# Tuning a minibinder against a Streptomyces CofH/MqnC-like protein

The target was a CofH/MqnC-like C-terminal domain-containing protein from Streptomyces, possibly just one domain of it: MDAADIERKVRSGERLSREDGIALYGCDDLAWLGGLAHEVRTRHSGDVAYFAARCPQDVTDLQEAVALAPRWAADGVTELRLGAGTEVDGSTLAEGVRVLRAALPEGLALTAYALRYGGAGAPVDPVALVEQLLRLRELQDETGGFHVAVPLLQDGPQGATGAEVLKAFAVARLLLDNVPHLAADWALHTEQTAQLALQHGADELTGRVVGDDVGDAVVEVVDDGSAAEQDAGALTREDLLAAIRDAGFRPVERDAHHGAVRSHEGPDPQRRESPQPMRV

The starting design was a 90-residue minibinder: MSVEEIEEAIEELLEFIKELEEEGDPDFERFGAIFEIIERRFERKLSKNFDDPSPEDFLGFVVDVFVILYIYLMNIMDRRERRDEDEDDR

Predicted starting complex, target first:
Amino acid sequence: MDAADIERKVRSGERLSREDGIALYGCDDLAWLGGLAHEVRTRHSGDVAYFAARCPQDVTDLQEAVALAPRWAADGVTELRLGAGTEVDGSTLAEGVRVLRAALPEGLALTAYALRYGGAGAPVDPVALVEQLLRLRELQDETGGFHVAVPLLQDGPQGATGAEVLKAFAVARLLLDNVPHLAADWALHTEQTAQLALQHGADELTGRVVGDDVGDAVVEVVDDGSAAEQDAGALTREDLLAAIRDAGFRPVERDAHHGAVRSHEGPDPQRRESPQPMRV
Amino acid sequence: MSVEEIEEAIEELLEFIKELEEEGDPDFERFGAIFEIIERRFERKLSKNFDDPSPEDFLGFVVDVFVILYIYLMNIMDRRERRDEDEDDR
């Protein structure tokens, strides 16, 4: 891998190639890769990390989405999320996206894209991951309108390691030069790995939020009316704000177009006032 | 691994971290950010699990985050060794 060439491209804004992406994921220097992704993340979002009160509604079939969109809007959904493998009717995905967007009611937008990776107890396939990223990059070049990409680890029996996950986020940040935001789902990746992803290119945490607050568009997602999966699937608003601050960022609640709904205080600067380095 | 081996490894890591800090190495800032996330996560785990700890859950958390710290330190050390070798070859 020619690391100096990649650094030059990233720092000059030159687009990375498919071969660059495959080489990046194969790199054993996670600290270097994470640092490079963090540079790009900082250009997009500075000291901010985002969250939304409500998860996007997933779309799996573009024709069905047109039919369901009025119901979703009536239920308070504002953001749709497209995924790899979404069915289209004989046209390109870009044309299908344009048709869907033209049909959406006011207040509902297709702004998110899910990148499913991993699964089946195997290591993450770098070629498959990079090809998915490049397909999204091409779609965004053709259509615009995607604000956030969401890598979603598919939970097979074995799942990916934390290092593989952090590499996936870093490579995604570097390749997706036309999608401004990258979100880590805390339920699918664990809370600690999603939080670490904020230092590896992600600028958003996503998942179910539970709380008593006025921002209660989604209180908890239960499949049977059960509240039993609090720890596995949901964070309180307070815990979410703390997770973002602990990662070194200022939390911002955002709308479907990444406009700020509510800004929160960043980390306490005094916690660095008297560092004892590991208490020798 | 014995207690003595663990203590020696910790001392070596602490000396390395001090060296990075004294030199103003940019890798120290990145390592520091990663370490603080992990440290704060430990504090919250202990605070929330104090009355009902699950050893399996806690061990799984420790393994996940320790591997990341280890990888970071090895990456920084390896790059630093290459830098030193290149300067000596001049």
């Amino acid at each position: 891998m020619d690391a100096a060439d990649i650094e030059r491209k990233v720092r000059s804004g030159e687009r990375l190639s498919r071969e660059d992406g495959i080489a990046l994921y194969g790199c054993d220097d996670l600290a270097w890769l994470g640092g490079l992704a963090h540079e790009v993340r900082t250009r997009h979002s500075g000291d901010v990390a985002y969250f939304a009160a409500r998860c996007p509604q997933d779309v799996t079939d573009l024709q069905e989405a047109v039919a369901l969109a009025p119901r979703w809007a009536a239920d308070g959904v504002t953001e749709l999320r497209l995924g790899a493998g979404t069915e289209v009717d004989g046209s390109t995905l870009a044309e299908g996206v344009r048709v869907l967007r033209a049909a959406l009611p006011e207040g509902l937008a297709l702004t998110a894209y899910a990148l499913r990776y991993g699964g089946a107890g195997a290591p993450v396939d770098p070629v498959a991951l990079v090809e998915q990223l490049l397909r999204l990059r091409e779609l965004q070049d053709e259509t615009g309108g995607f604000h956030v990409a969401v890598p979603l680890l598919q939970d097979g029996p074995q799942g990916a390691t934390g290092a593989e996950v952090l590499k996936a986020f870093a490579v995604a940040r570097l390749l997706l030069d036309n999608v401004p935001h990258l979100a880590a789902d805390w339920a699918l990746h664990t809370e600690q790995t999603a939080q670490l992803a904020l230092q590896h290119g992600a600028d958003e945490l996503t998942g179910r939020v539970v709380g008593d607050d006025v921002g209660d568009a989604v209180v908890e997602v239960v499949d049977d009316g059960s509240a039993a999966e609090q720890d596995a699937g949901a964070l309180t608003r307070e815990d979410l704000l703390a997770a973002i601050r602990d990662a070194g960022f200022r939390p911002v609640e955002r709308d479907a177009h990444h406009g700020a709904v509510r800004s929160h205080e960043g980390p306490d600067p005094q916690r660095r006032e008297s560092p004892q380095p590991m208490r020798v | 691994m014995s207690v003595e081996e663990i203590e020696e490894a910790i001392e070596e890591l602490l000396e390395f971290i001090k060296e990075l800090e004294e030199e103003g190495d940019p890798d120290f800032e990145r390592f520091g950010a990663i370490f603080e996330i992990i440290e704060r996560r430990f504090e919250r785990k202990l605070s929330k699990n104090f009355d009902d700890p699950s050893p399996e859950d806690f061990l799984g958390f420790v393994v996940d985050v320790f591997v990341i710290l280890y990888i970071y330190l090895m990456n920084i050390m390896d790059r630093r060794e290459r830098r030193d070798e290149d300067e000596d070859d001049r």

The site spanned the target's helical residues from Leu30 to His38, Gly162 to Leu166 and Glu191 to Gln199, along with Asp246 and Ala247. Loop residues such as Asp29, His200, Arg271 and Met278 bordered it, and the binder docked mainly through its second and third helices. Every structure and binding effect here was predicted by computation, and none was measured.

## Leu14Tyr, Lys18Leu, Ile37Leu and Tyr72Gln

This variant was predicted to fall far short of the starting design. It had no reliable docked position, leaving no new contacts to inspect. Previously, binder Ile37 had rested against the target's Gln195, Leu196, Gln199 and Ala247, and binder Tyr72 against the target's Leu30, Ala31 and His200. Reshaping the first side chain or making the second more polar could have spoiled the packing, but the mutations were not tested separately.

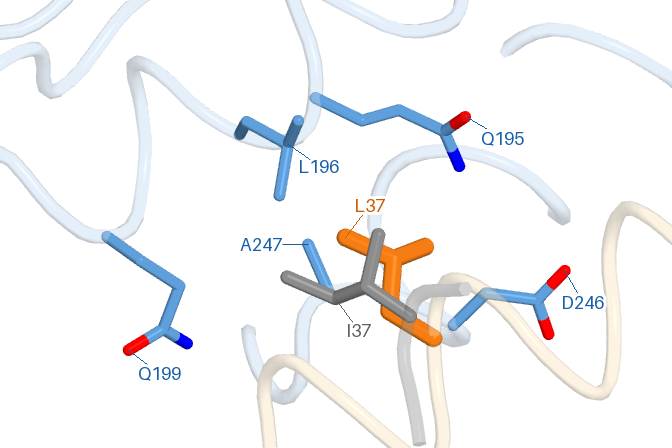
Ile37Leu near target Gln195, Leu196, Gln199 and Ala247, with the old side chain gray, the new one orange and target residues blue. These views use one predicted model apiece and draw its polar contacts as dashes; the text counts only contacts that most of the models share.

## Leu14Glu and Arg44Lys

This pair was predicted to improve binding, and it became the running best. Position 14, on the binder's first helix, gave up its contact with target Met278, while Lys44 only grazed target Asp246, where arginine had formed a salt bridge. Those losses did not explain the gain. However, the binder shifted and its Arg41 settled against the target's Glu191 and Gln192, so a better overall seating may have been responsible.

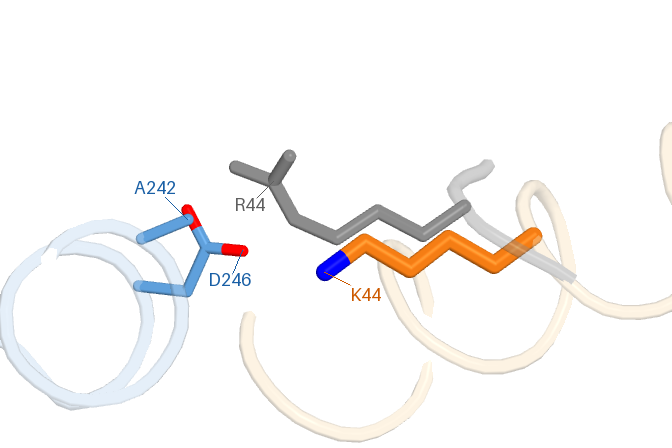
Arg44Lys beside target Ala242 and Asp246.

## Glu11Tyr, Glu36Lys, Arg41Gln and Tyr72Val

With these mutations, the binder was predicted to bind about as well as the running best, which stayed in place. Gln41 kept the hydrogen bond to target Gln195 but lost the salt bridge to target Glu191, which binder Lys44 took over, perhaps in compensation. Lys36 traded a salt bridge with target Arg271 for a hydrogen bond to the backbone of target Glu273. Val72 still covered the target's Leu30 and Ala31, suggesting that tyrosine's hydrogen bond to target His200 was dispensable.

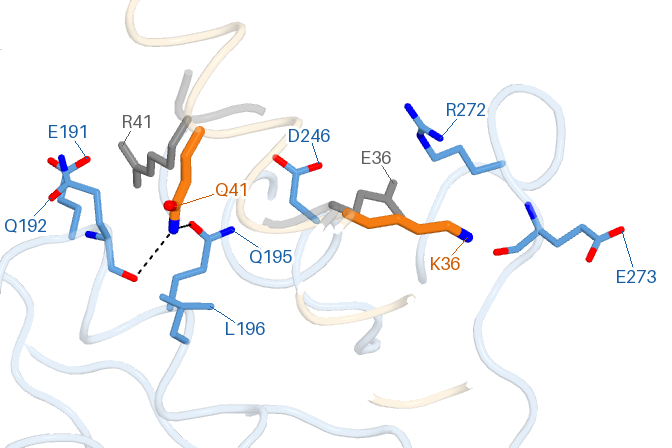
Arg41Gln and Glu36Lys with target Glu191, Gln192, Gln195, Arg272 and Glu273.

## Glu11Asp, Glu29Arg, Arg30Trp and Tyr72Leu

These changes tightened the binder's modelled grip, and all were carried forward. On the second helix, Arg30 had lain against the target's Gly35 and His38. Trp30 kept those contacts and a hydrogen bond to the backbone of target Gln199, while extending over the target's Ala31, Gly34 and His200. Glycines leave a helix backbone exposed, which can suit a broad, flat ring.

Leu72 preserved the hydrophobic contact with the target's Leu30 and Ala31, while Asp11 and Arg29 made little or no contact. Tryptophan was a plausible source of the gain, though no variant isolated it.

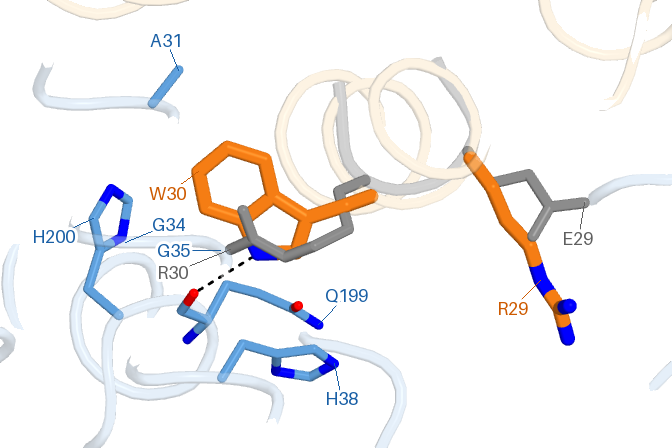
Arg30Trp and Glu29Arg with target Ala31, Gly34, Gly35, His38, Gln199 and His200.

## Phe31Leu and Glu39Lys

Predicted affinity roughly matched the running best, so neither mutation was kept. Position 31 had no lasting target contact in either form. Lys39 reached the backbone of target Gln276 and lay against target Met278, but binder Glu36 lost its salt bridges to the target's Arg271 and Arg272. The gains and losses may have cancelled.

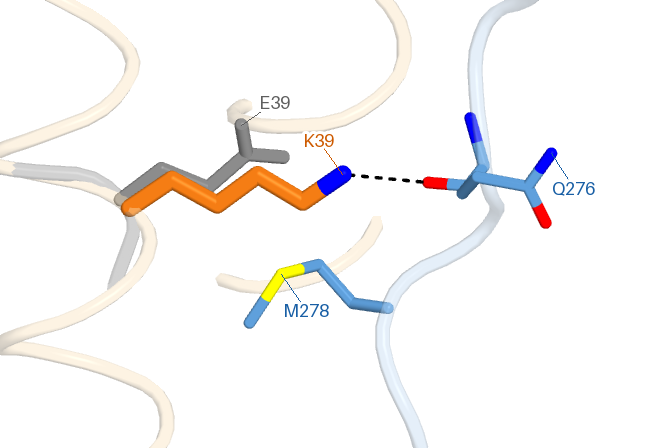
Glu39Lys beside target Gln276 and Met278.

## Asp11Glu, Ile37Lys, Ile38Leu and Glu39Asp

This set was computed to perform far below the running best, with no dependable binding arrangement. Binder Ile37 and Ile38 had both leaned on target Leu196, whereas positions 11 and 39 had only brushed the target. Burying lysine's charge against a leucine is usually costly, making Ile37Lys a reasonable suspect.

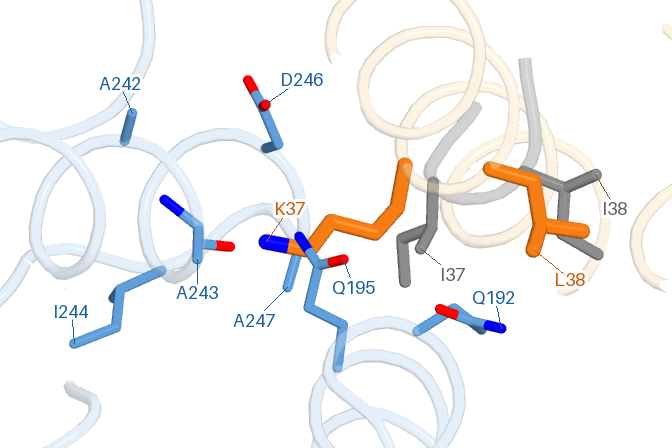
Ile37Lys and Ile38Leu laid onto the earlier design's pose, near target Gln192, Gln195, Ala243 and Ala247.

## Ile34Ser, Glu36Lys, Ile37Met and Arg79Lys

Together these were predicted to impair binding severely, and no convincing complex emerged. Serine removed much of the side chain that had touched target Gln199, and methionine replaced the compact, branched Ile37 with a longer, flexible one. Lys36 put a positive charge where glutamate had paired with the target's Arg271 and Arg272, although an earlier variant had tolerated that mutation. Lys79 at least kept the charge that had paired with target Asp29.

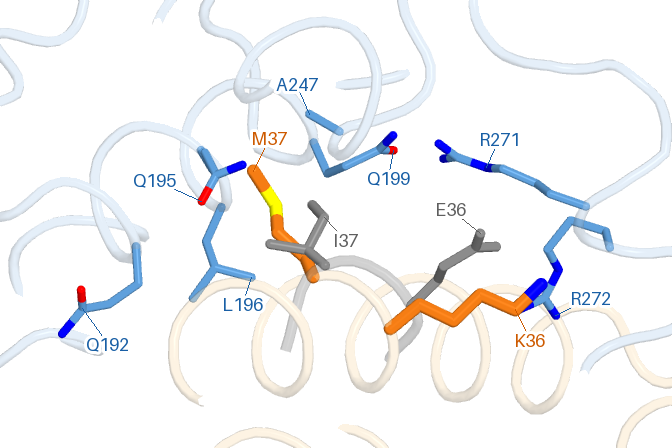
Ile37Met and Glu36Lys laid onto the earlier design's pose, near target Gln195, Leu196, Ala247, Arg271 and Arg272.

## Glu14Met, Trp30Val and Arg40Asn

The binder carrying these mutations was expected to bind worse. Val30 only skimmed the target's Gln199 and His200, abandoning the glycine-rich surface that tryptophan had covered. Asn40 made a hydrogen bond to target Asp246 in place of a salt bridge, Met14 stayed clear of the target, and the whole binder moved. Both the lost coverage and the lost charge could have contributed.

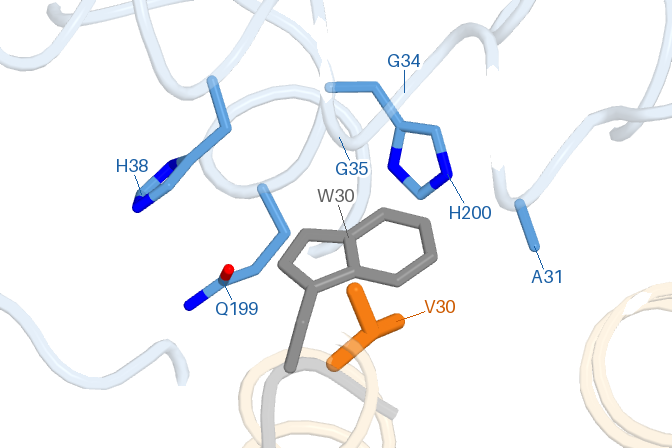
Trp30Val with target Ala31, Gly34, Gly35, His38, Gln199 and His200.

## Asp11Glu, Arg40Ser and Leu72Asn

Here the predicted grip loosened greatly, and the binder could not be placed reliably. Serine could not replace Arg40's salt bridge to target Asp246, and asparagine put a polar amide where Leu72 had met the target's Leu30 and Ala31. Tyrosine, valine and leucine had all packed there, while both variants with an amide fared badly. That hinted at a need for a hydrophobic side chain at position 72.

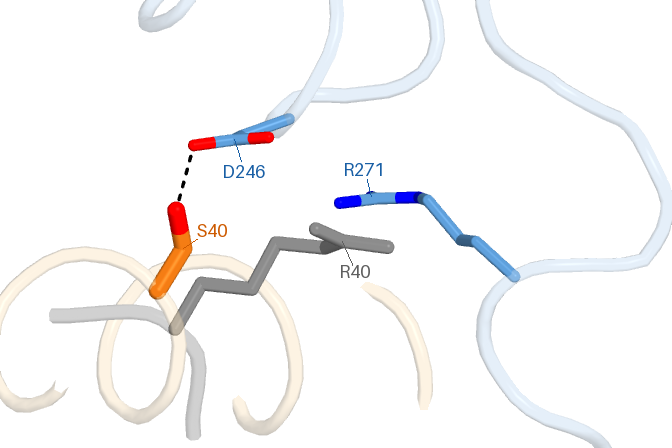
Arg40Ser beside target Asp246 and Arg271.

## Asp11Glu, Lys18Glu and Arg41Trp

Modelled affinity decreased relative to the running best. Trp41 lay against the target's Gln192 and Leu196 and hydrogen-bonded to its Gln195, but the salt bridge to target Glu191 disappeared. Binder Ile38 also lost touch with target Leu196, and binder Ile68 with the target's Gly162 and Leu166, so the bulky ring may have disturbed nearby packing. Positions 11 and 18 lost only faint contacts.

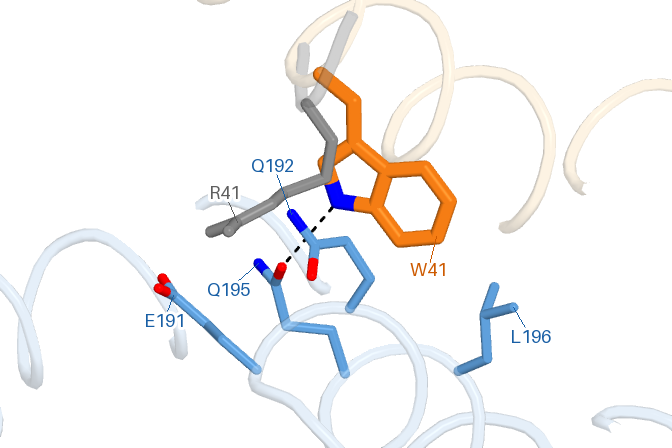
Arg41Trp among target Glu191, Gln192, Gln195 and Leu196.

## Gly32Val and Arg41Thr

This pair was predicted to underperform the running best. Thr41 still touched target Gln192 but left target Glu191 without its salt bridge. Val32 lost the backbone hydrogen bond that glycine had made to target Arg272, and binder Glu36 let go of target Arg271. Binder Lys44 gained a salt bridge to target Asp246, apparently too little to offset these losses.

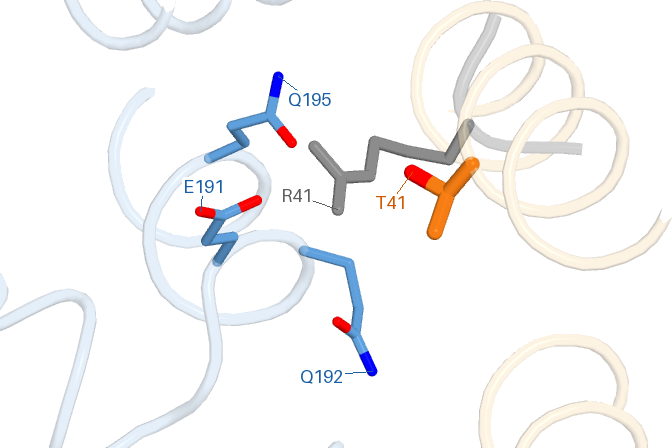
Arg41Thr near target Glu191, Gln192 and Gln195.

## Asp11Tyr, Trp30Tyr, Ile71Tyr and Arg79Ile

These mutations did heavy damage to predicted binding, and they left no trustworthy docked structure. Tyr30 offered a smaller ring than tryptophan, while Tyr71 added bulk where isoleucine had met target Leu30. Ile79 removed the charge from a position that had paired with target Asp29 and rested on target Trp32. Any of these could have mattered.

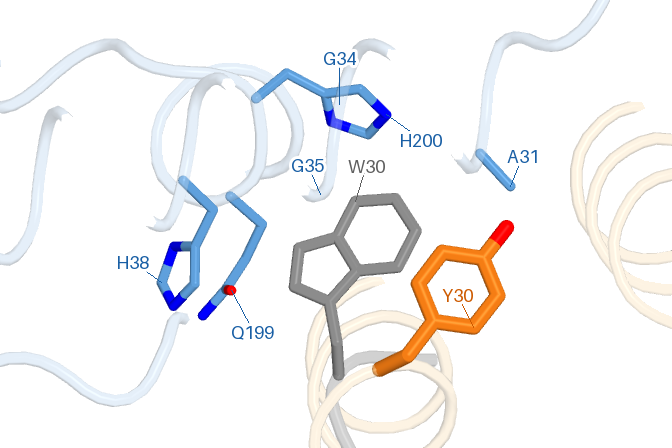
Trp30Tyr laid onto the earlier design's pose, near target Ala31, Gly34, Gly35, His38 and His200.

## Glu39Lys, Lys44Glu and Val65Met

With this trio, the binder was predicted to bind the target better, and it became the running best. On the third helix, Val65 had scarcely reached target Gln192. The longer Met65 pressed against both that residue and target Leu196, and binder Ile34 gained contacts with the target's Leu196 and His200. Neither Lys39 nor Glu44 held a stable target contact. Fuller hydrophobic packing around target Leu196 was the likeliest explanation, though methionine was never tested alone.

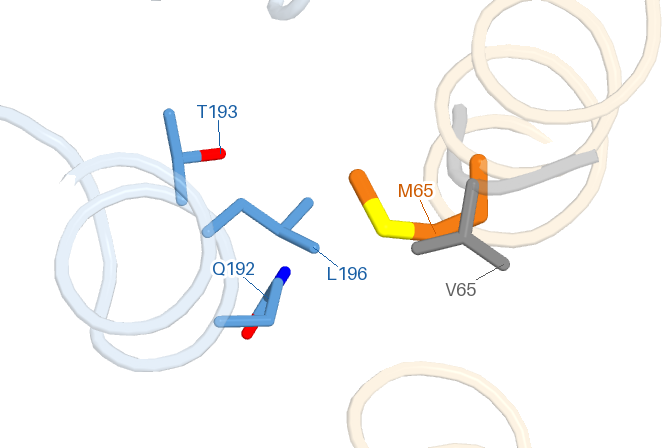
Val65Met beside target Gln192, Thr193 and Leu196.

## Glu36Leu, Arg41Phe and Phe61Ile

These substitutions weakened the computed hold on the target. Phe41 kept contact with target Gln192 but lost both the salt bridge to target Glu191 and the hydrogen bond to target Gln195. The smaller Ile61 no longer reached target Gln192, and binder Met65 slipped off it too. Leu36, like the glutamate before it, made only marginal contact. Hydrophobic replacements seemed a poor trade at this polar edge.

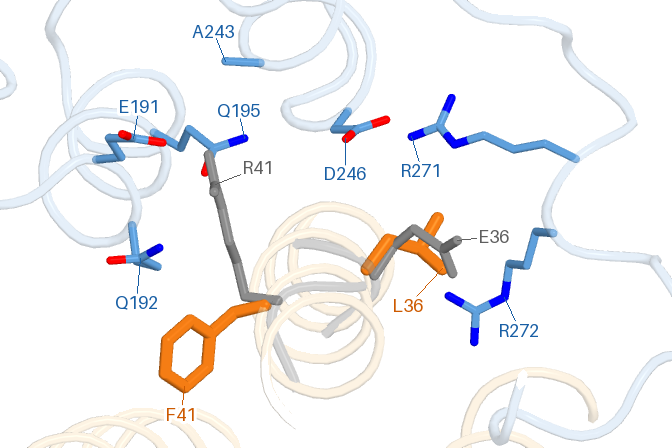
Arg41Phe and Glu36Leu with target Glu191, Gln192, Gln195, Asp246 and Arg271.

## Ile10Leu, Asp27Phe and Phe35Tyr

Predicted affinity dropped far below the running best. Binder Asp27 had touched target Met278, whereas Phe27 met target Ala31 and the binder shifted. Binder Arg40 lost its packing against target Arg271, and binder Arg79 against target Trp32. Leu10 and Tyr35 made no lasting contact. These modest differences did not fully explain so large a drop.

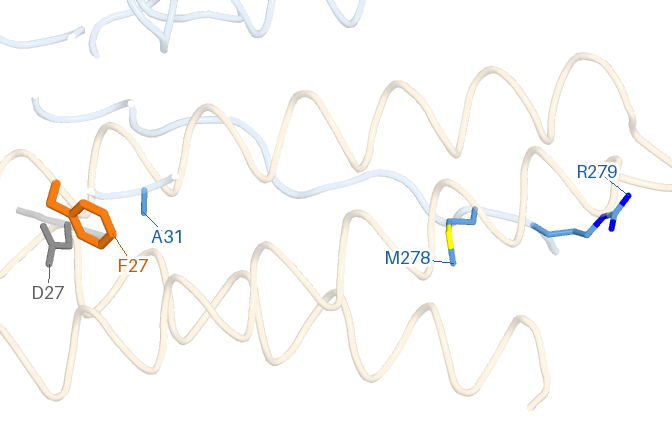
Asp27Phe with target Ala31, Met278 and Arg279.

## The final design

The overall best was the variant that added Glu39Lys, Lys44Glu and Val65Met. It also carried Glu11Asp, Leu14Glu, Glu29Arg, Arg30Trp and Tyr72Leu. It was predicted to bind far better than the start, with a confidently modelled interface.

Its sequence was: MSVEEIEEAIDELEEFIKELEEEGDPDFRWFGAIFEIIKRRFEEKLSKNFDDPSPEDFLGFVVDMFVILYILLMNIMDRRERRDEDEDDR

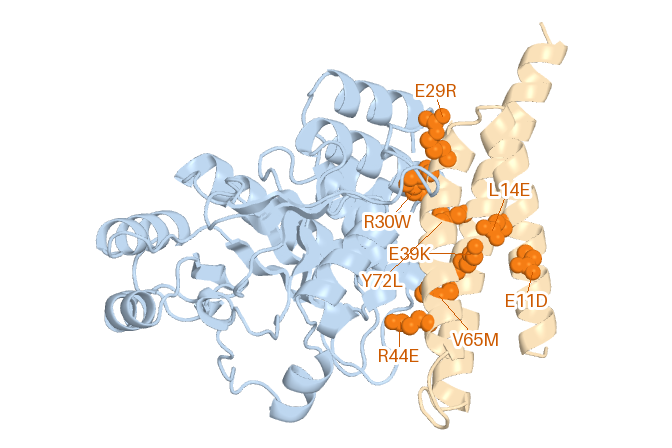
The final complex, with the target pale blue, the binder pale orange and side chains that differ from the start shown as orange spheres.

## What this target wants from a binder

The predictions favored a hydrophobic center, with binder Ile34, Ile37, Ile38 and Met65 around target Leu196, and binder Trp30 across the target's Gly34 and Gly35. Along the third helix, binder Phe61 met target Gln192, binder Ile68 covered the target's Ala163 and Leu166, and binder Ile71 and Leu72 rested on target Leu30.

Around that center, they favored complementary charges: binder Arg40 with target Asp246, binder Arg41 with target Glu191, and binder Arg79 with target Asp29. Glutamine at position 41 was tolerated in a variant where another binder residue took over the salt bridge.

They disfavored replacing Ile37, even with leucine, swapping Trp30 for valine or tyrosine, and putting an amide at position 72. The same went for neutralizing Arg40, or placing an aromatic residue or threonine at position 41. Because mutations always came in groups, each of these preferences remained an inference.